# Reading a Nanobody Interface on Cytochrome b5 Reductase, Mutation by Mutation

The target was the FAD-binding domain of NADH-cytochrome b5 reductase 1 from the yeast Lodderomyces elongisporus, an enzyme that passes electrons from NADH to cytochrome b5. The binder was a nanobody. Structures and binding outcomes alike were computed, not measured, so every effect below is a prediction.

Target sequence: DKFQKFPLISKTQVSHNSAIYRFGLPNPTDTLNLPIGQHISIGTIIDGKEVVRSYTPISLGDQQGHFDLLIKTYENGNISRHVAEKQVGDFVEIRGPKGFFTYT

Starting nanobody: QVQLQESGGGLVQAGGSLRLSCAASGTTSSDYVSGWYRQAPGKQREWVAGIFSGFGIFYADFVKGRFTISRDNAKNTVFLQMNSLKPEDTAVYYCNRRTRGGSASDGPWGKGTQVTVSS

Co-folded model of the target and the binder:
Amino acid sequence: DKFQKFPLISKTQVSHNSAIYRFGLPNPTDTLNLPIGQHISIGTIIDGKEVVRSYTPISLGDQQGHFDLLIKTYENGNISRHVAEKQVGDFVEIRGPKGFFTYT
Amino acid sequence: QVQLQESGGGLVQAGGSLRLSCAASGTTSSDYVSGWYRQAPGKQREWVAGIFSGFGIFYADFVKGRFTISRDNAKNTVFLQMNSLKPEDTAVYYCNRRTRGGSASDGPWGKGTQVTVSS
């Protein structure tokens, strides 16, 4: 499975150290193909090494047009800090199981 | 290396329209991400709309169909057509255009163009 880019289109703070991050899908009727019990991953490069962390979306499985992640930022959490530094309007690299989303 | 120039702002009555332009110089590369942002006094800069190459166009929720982002490749210019303007849209509007990955926080940014919507 390969990392795919998704636009970060919204952040909603829900506590002092957590937020709901919303990522757009190309068409308003698109959904993720993410089987029950599966997760998606966000990755980045830290000190020349790829660091990857997995998350389960909090949006409903049939949610169309976007998907949401609840991300808690920890002082020593490299990926959560990486995502917290992204601005709305940026691409974020995300990986899921094979076929979790296919561009057309 | 890329230099951006926003234009098209001004004073307009509520319900009016403006068309903002963002011209780029110093590159022939296609945009990876093109976007409009705005900053009102005392507030943080917020995203308005974006063109994500190979993916699509997205708008912030507050836009609600009133604005349209577009691109004219021949003029290397990105536009924001703003209709049904409200006083709440008063802000300096900035564009950001990137030819490679990274974040809008790294720039480049122009000086912005002021939009003022009177009630």

Residues are numbered straight along each chain, not by an antibody scheme. In the starting model, the binder's F55 and F58, both in CDR2, sat over an apolar patch of the target formed by P7, I9, G24 and L25, with F55 also reaching F6, P26, F91 and Y103. F52 covered P7 and the strand G89–F91, Y32 and V33 lay against F91, and framework W47 rested on I9, V88 and G89. In CDR3, R98 formed a salt bridge with D90, S103 and A104 hydrogen-bonded to D90, and S105 touched Q87.

Each variant was built on the baseline, meaning the best design so far. Try to call each outcome before reading it.

## F55E and F58D

Both mutations fell in CDR2. F55 covered the target's F6, P7, G24, L25, P26, F91 and Y103, while F58 sat against P7, I9, G24 and L25.

Swapped into the baseline, the F55E and F58D pair was predicted to impair binding severely, and the baseline stayed as it was. The model gave no reliable placement for either new side chain. A likely reason is that two negative charges replaced aromatic rings over a largely apolar surface.

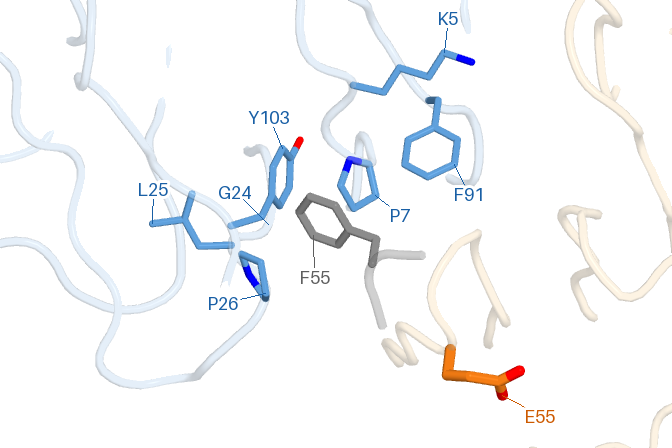
F55E in close-up, with the old side chain in gray, the new one in orange and the target's K5, P7, G24, L25, P26, F91 and Y103 in blue. Here and below, any dashes link polar atoms that lie close in one sampled model; the text goes by what most predictions agree on, which may be fewer bonds.

## F55R, F58S and S105Q

The same two phenylalanines changed again, along with S105 in CDR3, which lay against the target's Q87.

Introduced into the binder, the three mutations gave a predicted affinity that was badly compromised, so the baseline was kept. Again no trustworthy contacts could be read at the mutated positions. The apolar patch probably missed its two aromatic partners, although S105Q was not tested apart from them.

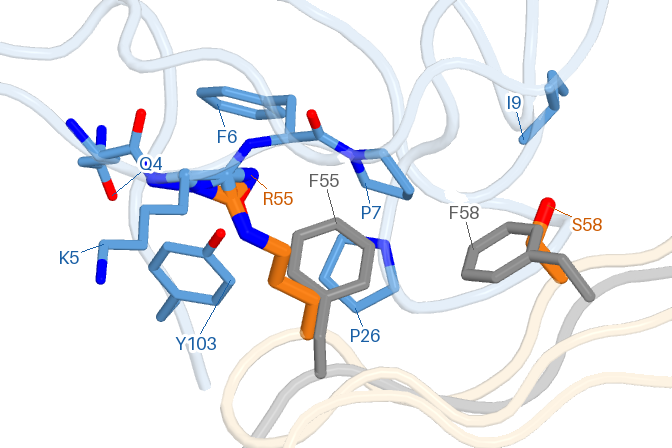
F55R and F58S in close-up, with the target's Q4, K5, F6, P7, I9, P26 and Y103.

## S105A

This single mutation removed the hydroxyl of S105, whose one listed contact was with the target's Q87.

Once the S105A variant was adopted, the binder was predicted to bind the target more tightly, and it became the new baseline. A105 still rested on Q87. Perhaps the small apolar side chain suited this contact better than a hydroxyl with no hydrogen bond of its own to the target.

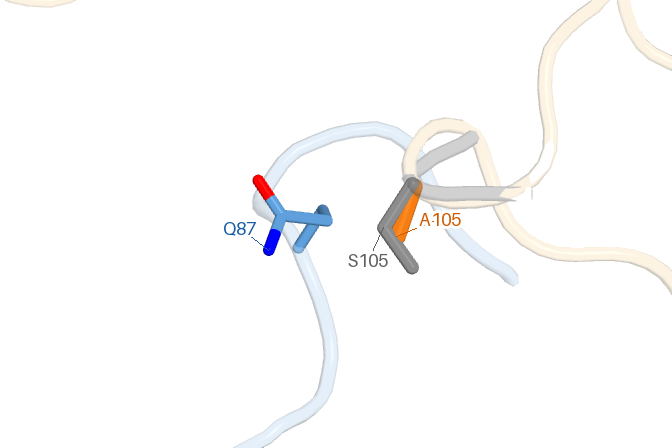
S105A in close-up, with the target's Q87.

## F58R, R100E and G102I

F58 covered the target's P7, I9, G24 and L25. In CDR3, R100 lay against K5 and F91, and G102 only grazed D90.

This variant was predicted to grip the target far less firmly than the baseline, which was retained. R58 kept I9 and hydrogen-bonded to the backbone of L25 and G65, but E100 and I102 held no lasting contact. The binder's W47, F52 and A105 each lost a contact, while Y37 gained a bond to the backbone of V88. Losing the apolar cover of F58 probably hurt, but the three changes cannot be separated.

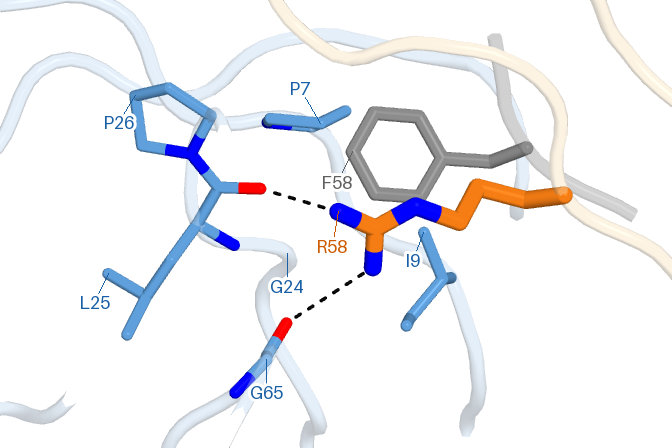
F58R in close-up, with the target's P7, I9, G24, L25, P26 and G65.

## F52Y and G54Y

Both residues belonged to CDR2. F52 lay over the target's P7, G89, D90 and F91, and the backbone of G54 hydrogen-bonded to Y103.

Carrying F52Y and G54Y, the binder was probably weaker than the baseline, by this prediction, and was not carried forward. Y52 kept P7, G89 and F91 and added a side-chain hydrogen bond to the backbone of G89. Y54, however, found no stable contact, and the bond to Y103 was gone. The bulk added at glycine may have been the problem, though the pair was not split.

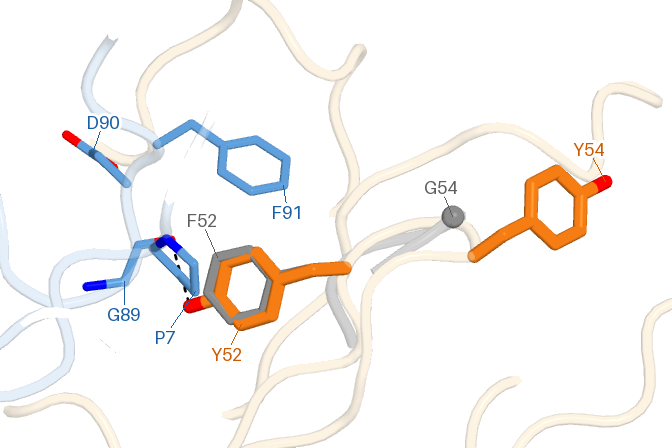
F52Y and G54Y in close-up, with the target's P7, G89, D90 and F91.

## F52W, G54Y and R100L

Here F52, over the target's P7 and G89–F91, changed together with G54, whose backbone bonded to Y103, and R100, which lay against K5 and F91.

Predicted binding by this variant trailed that of the baseline by a wide margin, and the baseline stood. W52 kept P7 and F91 but lost G89 and D90, Y54 made no lasting contact, and L100 merely brushed K5 and F91. The binder's F55 also came away from F91. The larger ring at 52 may have fitted poorly, but the contacts were lost in several places at once.

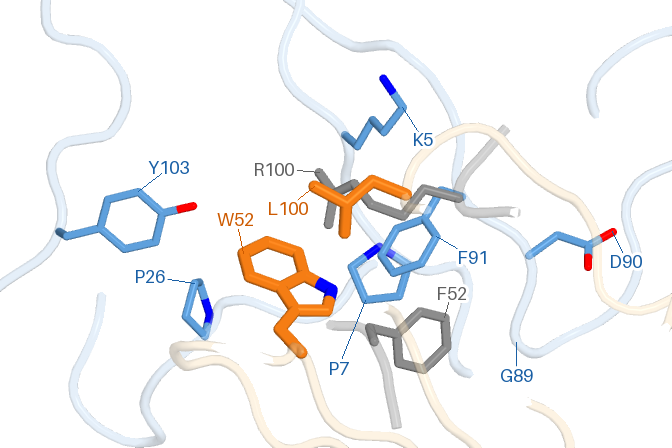
F52W and R100L in close-up, with the target's K5, P7, P26, G89, D90, F91 and Y103.

## V33L, F55Y and F58R

V33, in CDR1, lay against the target's F91. F55 covered F6, P7, G24, L25, P26 and F91, and F58 covered P7, I9, G24 and L25.

Swapped into the baseline, this trio was predicted to impair binding strongly, and it was set aside. L33 moved to G89. Y55 kept much of its packing and hydrogen-bonded to Y103 and the backbone of K5. R58 retained only I9, plus a bond to the backbone of G65. New hydrogen bonds evidently did not make up for the change, and a charged side chain where F58 had lain on apolar residues is one plausible cause.

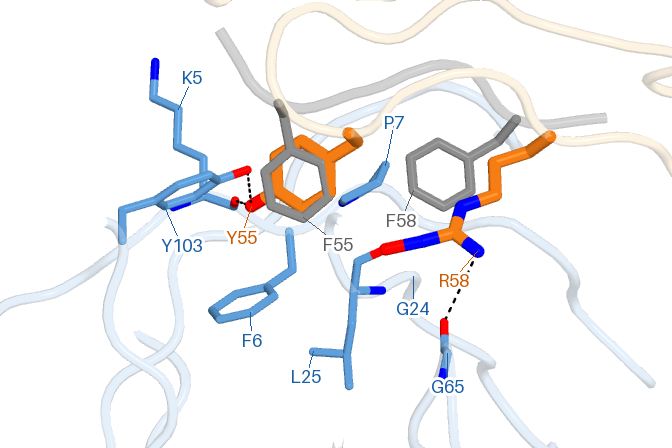
F55Y and F58R in close-up, with the target's K5, F6, P7, G24, L25, G65 and Y103.

## F52Y, F58M and R98T

F52 and F58 held their CDR2 contacts with P7, I9, G24, L25 and G89–F91. In CDR3, R98 formed a salt bridge with the target's D90 and bonded to the backbone of G89.

Introduced into the binder, the three mutations gave a predicted affinity that was improved, and this variant became the new baseline. Y52 again bonded to the backbone of G89, M58 stayed on P7, I9 and G24, and T98 only skimmed D90 and F91. The binder's D31 gained a salt bridge with K5, though it also sat near the like-charged E93. Methionine, flexible and apolar, plausibly suited the patch, but no single change can be credited.

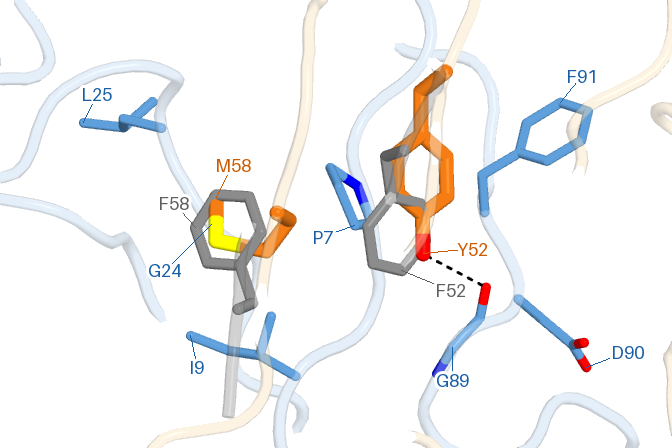
F52Y and F58M in close-up, with the target's P7, I9, G24, L25, G89, D90 and F91.

## S53R, F55V and G101N

S53 hydrogen-bonded to the target's K5, F55 covered K5, F6, P7, G24, L25 and P26, and G101 in CDR3 lightly met T44, H82 and K86.

Once these mutations were in place, the binder was predicted to bind the target much more loosely, and the baseline was kept. None of the three new side chains held a stable contact. Valine is much smaller than phenylalanine and probably could not fill its place, though the other two changes may have contributed.

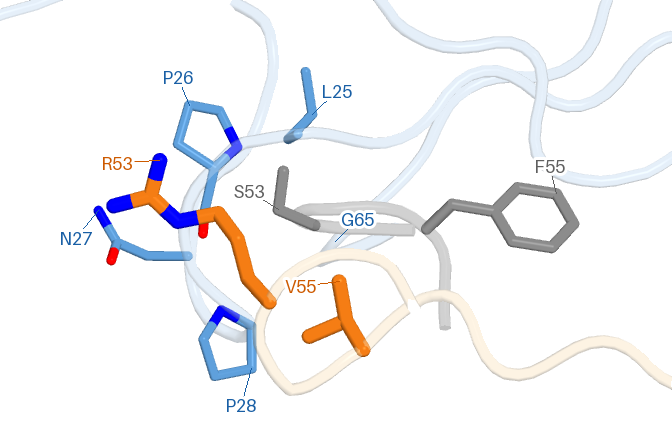
F55V and S53R in close-up, with the old binder laid onto the new pose and the target's L25, P26, N27, P28 and G65.

## M58F, T98R and R100E

M58 lay on P7, I9 and G24, and T98 skimmed D90 and F91. R100 now had a rich set of contacts, including salt bridges with the target's E50 and E93.

This variant was predicted to grip the target less firmly than the baseline, which stayed in place. F58 regained L25, and R98 recovered its salt bridge with D90. E100 switched to a salt bridge with K5, while the binder's D31 lost its own. Reversing the charge at 100, beside E50 and E93, was the likeliest cost, but the mutations came together.

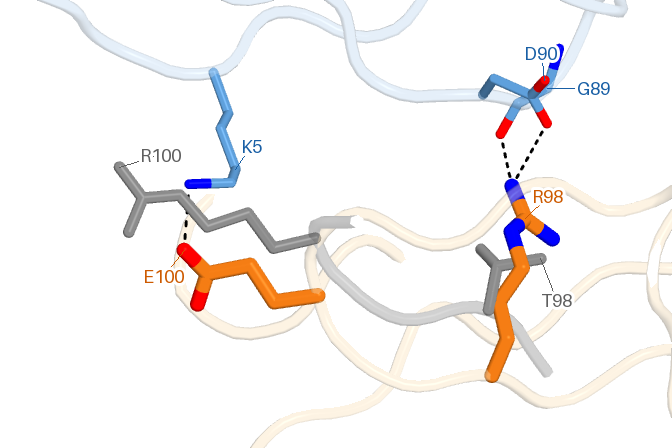
R100E and T98R in close-up, with the old binder laid onto the new pose and the target's K5, G89 and D90.

## V33S

V33 touched the target's K5 and F91.

Carrying V33S, the binder was probably no different from the baseline, according to the prediction, so the baseline did not change. S33 kept F91 but lost K5, T98 moved onto F91, and S53 gave up its bond to K5. The small side chain apparently sufficed here.

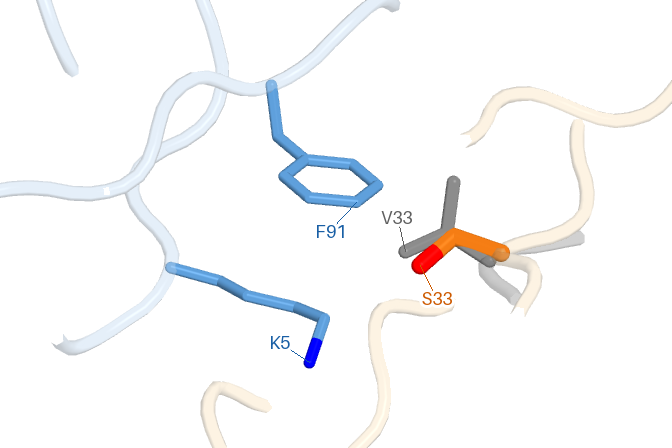
V33S in close-up, with the target's K5 and F91.

## V33S and T98Y

V33S returned, now joined by T98Y. V33 touched the target's K5 and F91, and T98 skimmed D90 and F91.

Predicted binding by this variant surpassed that of the baseline, and it was carried forward. Y98 lay across G89, D90 and F91 and hydrogen-bonded to the backbone of G89. Since V33S alone had changed little, the gain points to T98Y, at least alongside S33. An aromatic ring with a polar hydroxyl probably used this strand better than threonine.

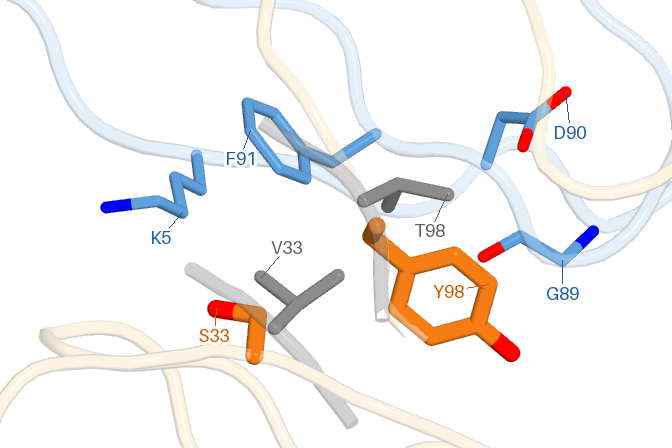
T98Y and V33S in close-up, with the target's K5, G89, D90 and F91.

## T99V

T99, in CDR3, hydrogen-bonded to the target's K86 through its own backbone.

Swapped into the baseline, T99V was not predicted to alter binding appreciably, and the baseline was retained. V99 made the same backbone bond, which suggests that the threonine hydroxyl mattered little.

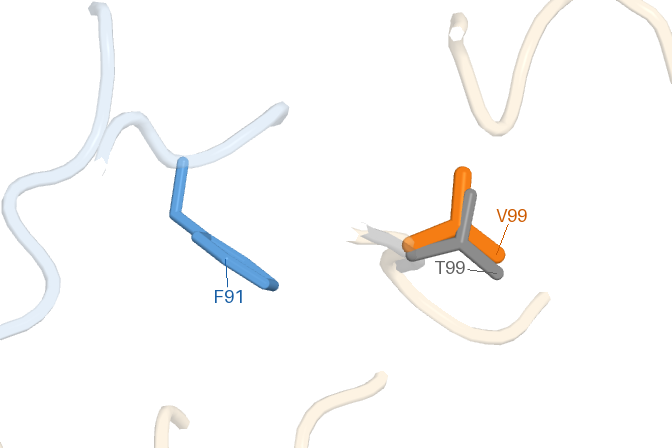
T99V in close-up, with the target's F91.

## I57Y, R100M and S103Y

I57, in CDR2, grazed the target's P26. R100 touched T44 and I45, formed a salt bridge with E93 and bonded through its backbone to K86. S103 hydrogen-bonded to D90.

Introduced into the binder, these mutations gave a predicted affinity that was heavily compromised, so the baseline held. The whole pose shifted. M100 kept only E93, without a charge to pair with it, and Y103 left D90 for H82, E85 and K86. Losing the positive charge at 100 probably contributed, but the shift blurs any finer reading.

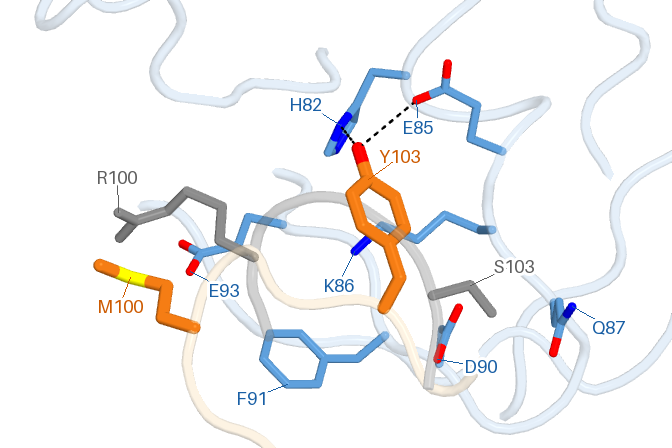
R100M and S103Y in close-up, with the target's H82, E85, K86, Q87, D90, F91 and E93.

## T99W

The backbone of T99 bonded to the target's K86, as before.

Once the T99W variant was adopted, the binder was predicted to bind the target more loosely, and the earlier baseline was kept. W99 only brushed F91, and its bond to K86 was gone. G101, G102 and S103 gained hydrogen bonds, but S33, Y52 and R100 each lost a contact. The bulk of tryptophan probably disturbed its neighbours.

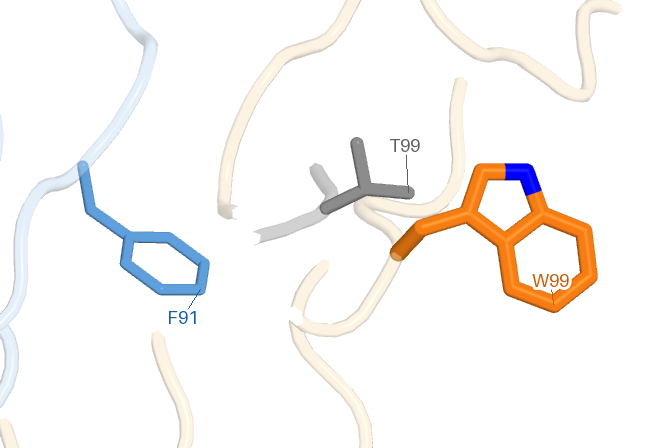
T99W in close-up, with the target's F91.

## S53A and G102Y

S53 now just grazed the target's K5, while the backbone of G102 hydrogen-bonded to E85 and K86.

This variant was predicted to grip the target far less firmly than the baseline, which was left unchanged. Y102 lay on K5 and F91 and formed a backbone bond with F91, but S33 lost F91, and Y98 lost G89 and D90. A large side chain in place of glycine probably displaced those partners, though S53A came with it.

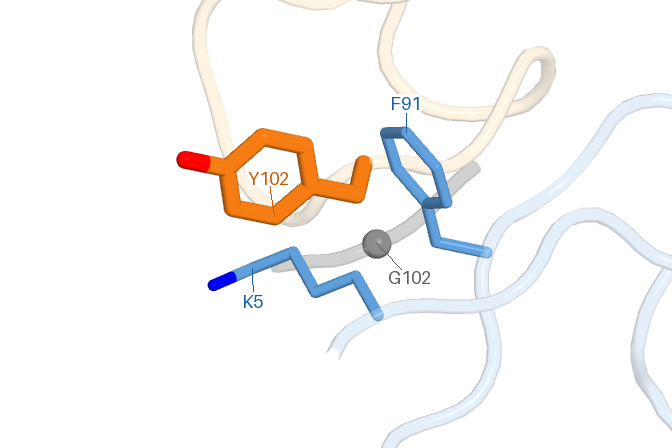
G102Y in close-up, with the old binder laid onto the new pose and the target's K5 and F91.

## Y52H and G101L

Y52 covered the target's P7, G89 and F91 and bonded to the backbone of G89. G101 lightly met H82 and K86.

Carrying Y52H and G101L, the binder was probably much weaker than the baseline, by this prediction, and it was dropped. No dependable placement emerged for either residue, so the contacts cannot say which change did the harm.

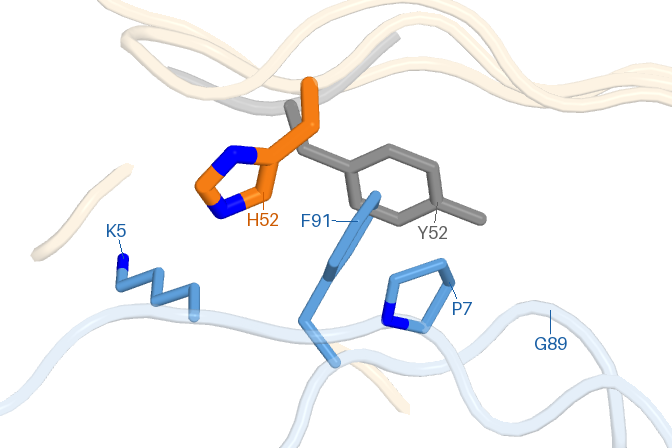
Y52H in close-up, with the target's K5, P7, G89 and F91.

## S33V, M58Y and Y98G

S33 touched the target's F91, M58 lay on P7, I9 and G24, and Y98 covered G89, D90 and F91 with a hydrogen bond to the backbone of G89.

Predicted binding by this variant fell far behind that of the baseline, which stayed. V33 kept F91, and Y58 even gained L25. G98, with no side chain, lost every contact Y98 had made. That loss is the likeliest cause, though the trio was not separated.

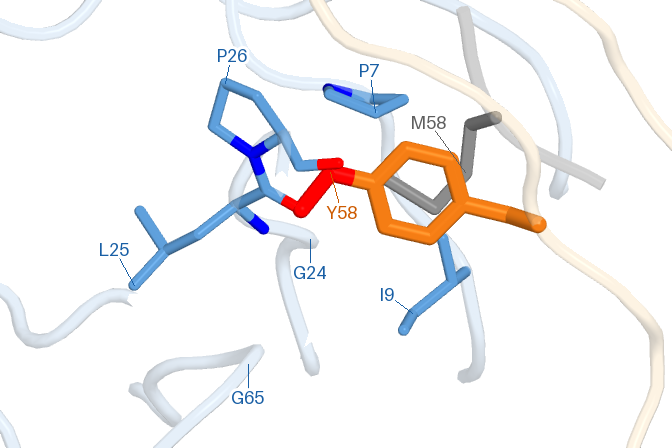
M58Y in close-up, with the target's P7, I9, G24, L25, P26 and G65.

## I57P

I57 grazed the target's P26.

Swapped into the baseline, I57P was predicted to impair binding, and the baseline remained. P57 held no stable contact. Elsewhere, G56, R100 and G102 gained backbone hydrogen bonds, while Y98 lost D90, T99 lost K86 and R100 lost T44. With contacts traded both ways, the reason stays open.

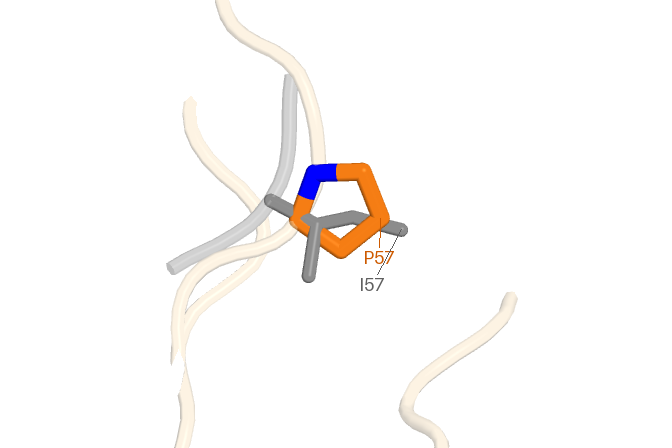
I57P in close-up, with the old binder laid onto the new pose and no target residue near enough to be drawn.

## The Final Design

The best design was the V33S and T98Y variant. Against the start it carried V33S, F52Y, F58M, R98Y and S105A, and its predicted binding was far better. Its interface was modelled with confidence.

Final nanobody: QVQLQESGGGLVQAGGSLRLSCAASGTTSSDYSSGWYRQAPGKQREWVAGIYSGFGIMYADFVKGRFTISRDNAKNTVFLQMNSLKPEDTAVYYCNRYTRGGSAADGPWGKGTQVTVSS

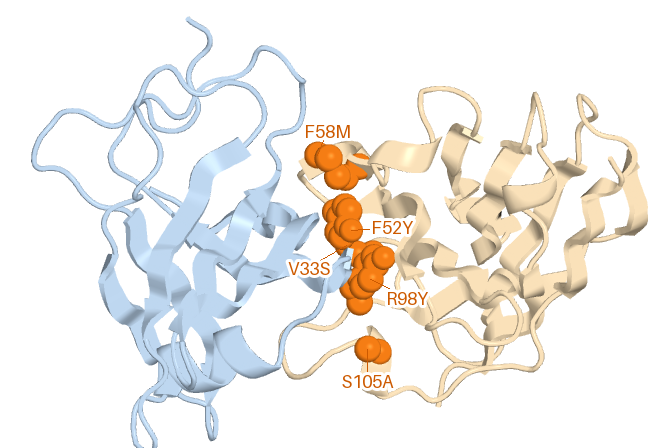
The whole final complex, with the target in pale blue, the binder in pale orange and the side chains that differ from the start as orange spheres.

## What This Target Wants from a Binder

The predictions favor an apolar CDR2 over the target's P7, I9, G24, L25 and P26. Position 55 wants phenylalanine: glutamate, arginine, tyrosine and valine all appeared in losing variants, though always with other mutations. Position 58 wants an apolar side chain such as methionine, and aspartate, serine and arginine there are best avoided.

Along G89–F91, the predictions favor tyrosine at 52 and 98, where it combines ring contacts with a hydrogen bond to the backbone of G89. The case for 98 is the clearer one. Position 33 needs only something small.

Near E93, arginine at 100 looks worth keeping, since glutamate, leucine and methionine all came in losing variants, again never alone. Position 99 tolerates valine but not tryptophan, and alanine suits 105. Bulk at glycines 54, 101 and 102 is a risk, as is proline at 57. Above all, a new contact is no guarantee: several variants gained hydrogen bonds and were still predicted to bind less well.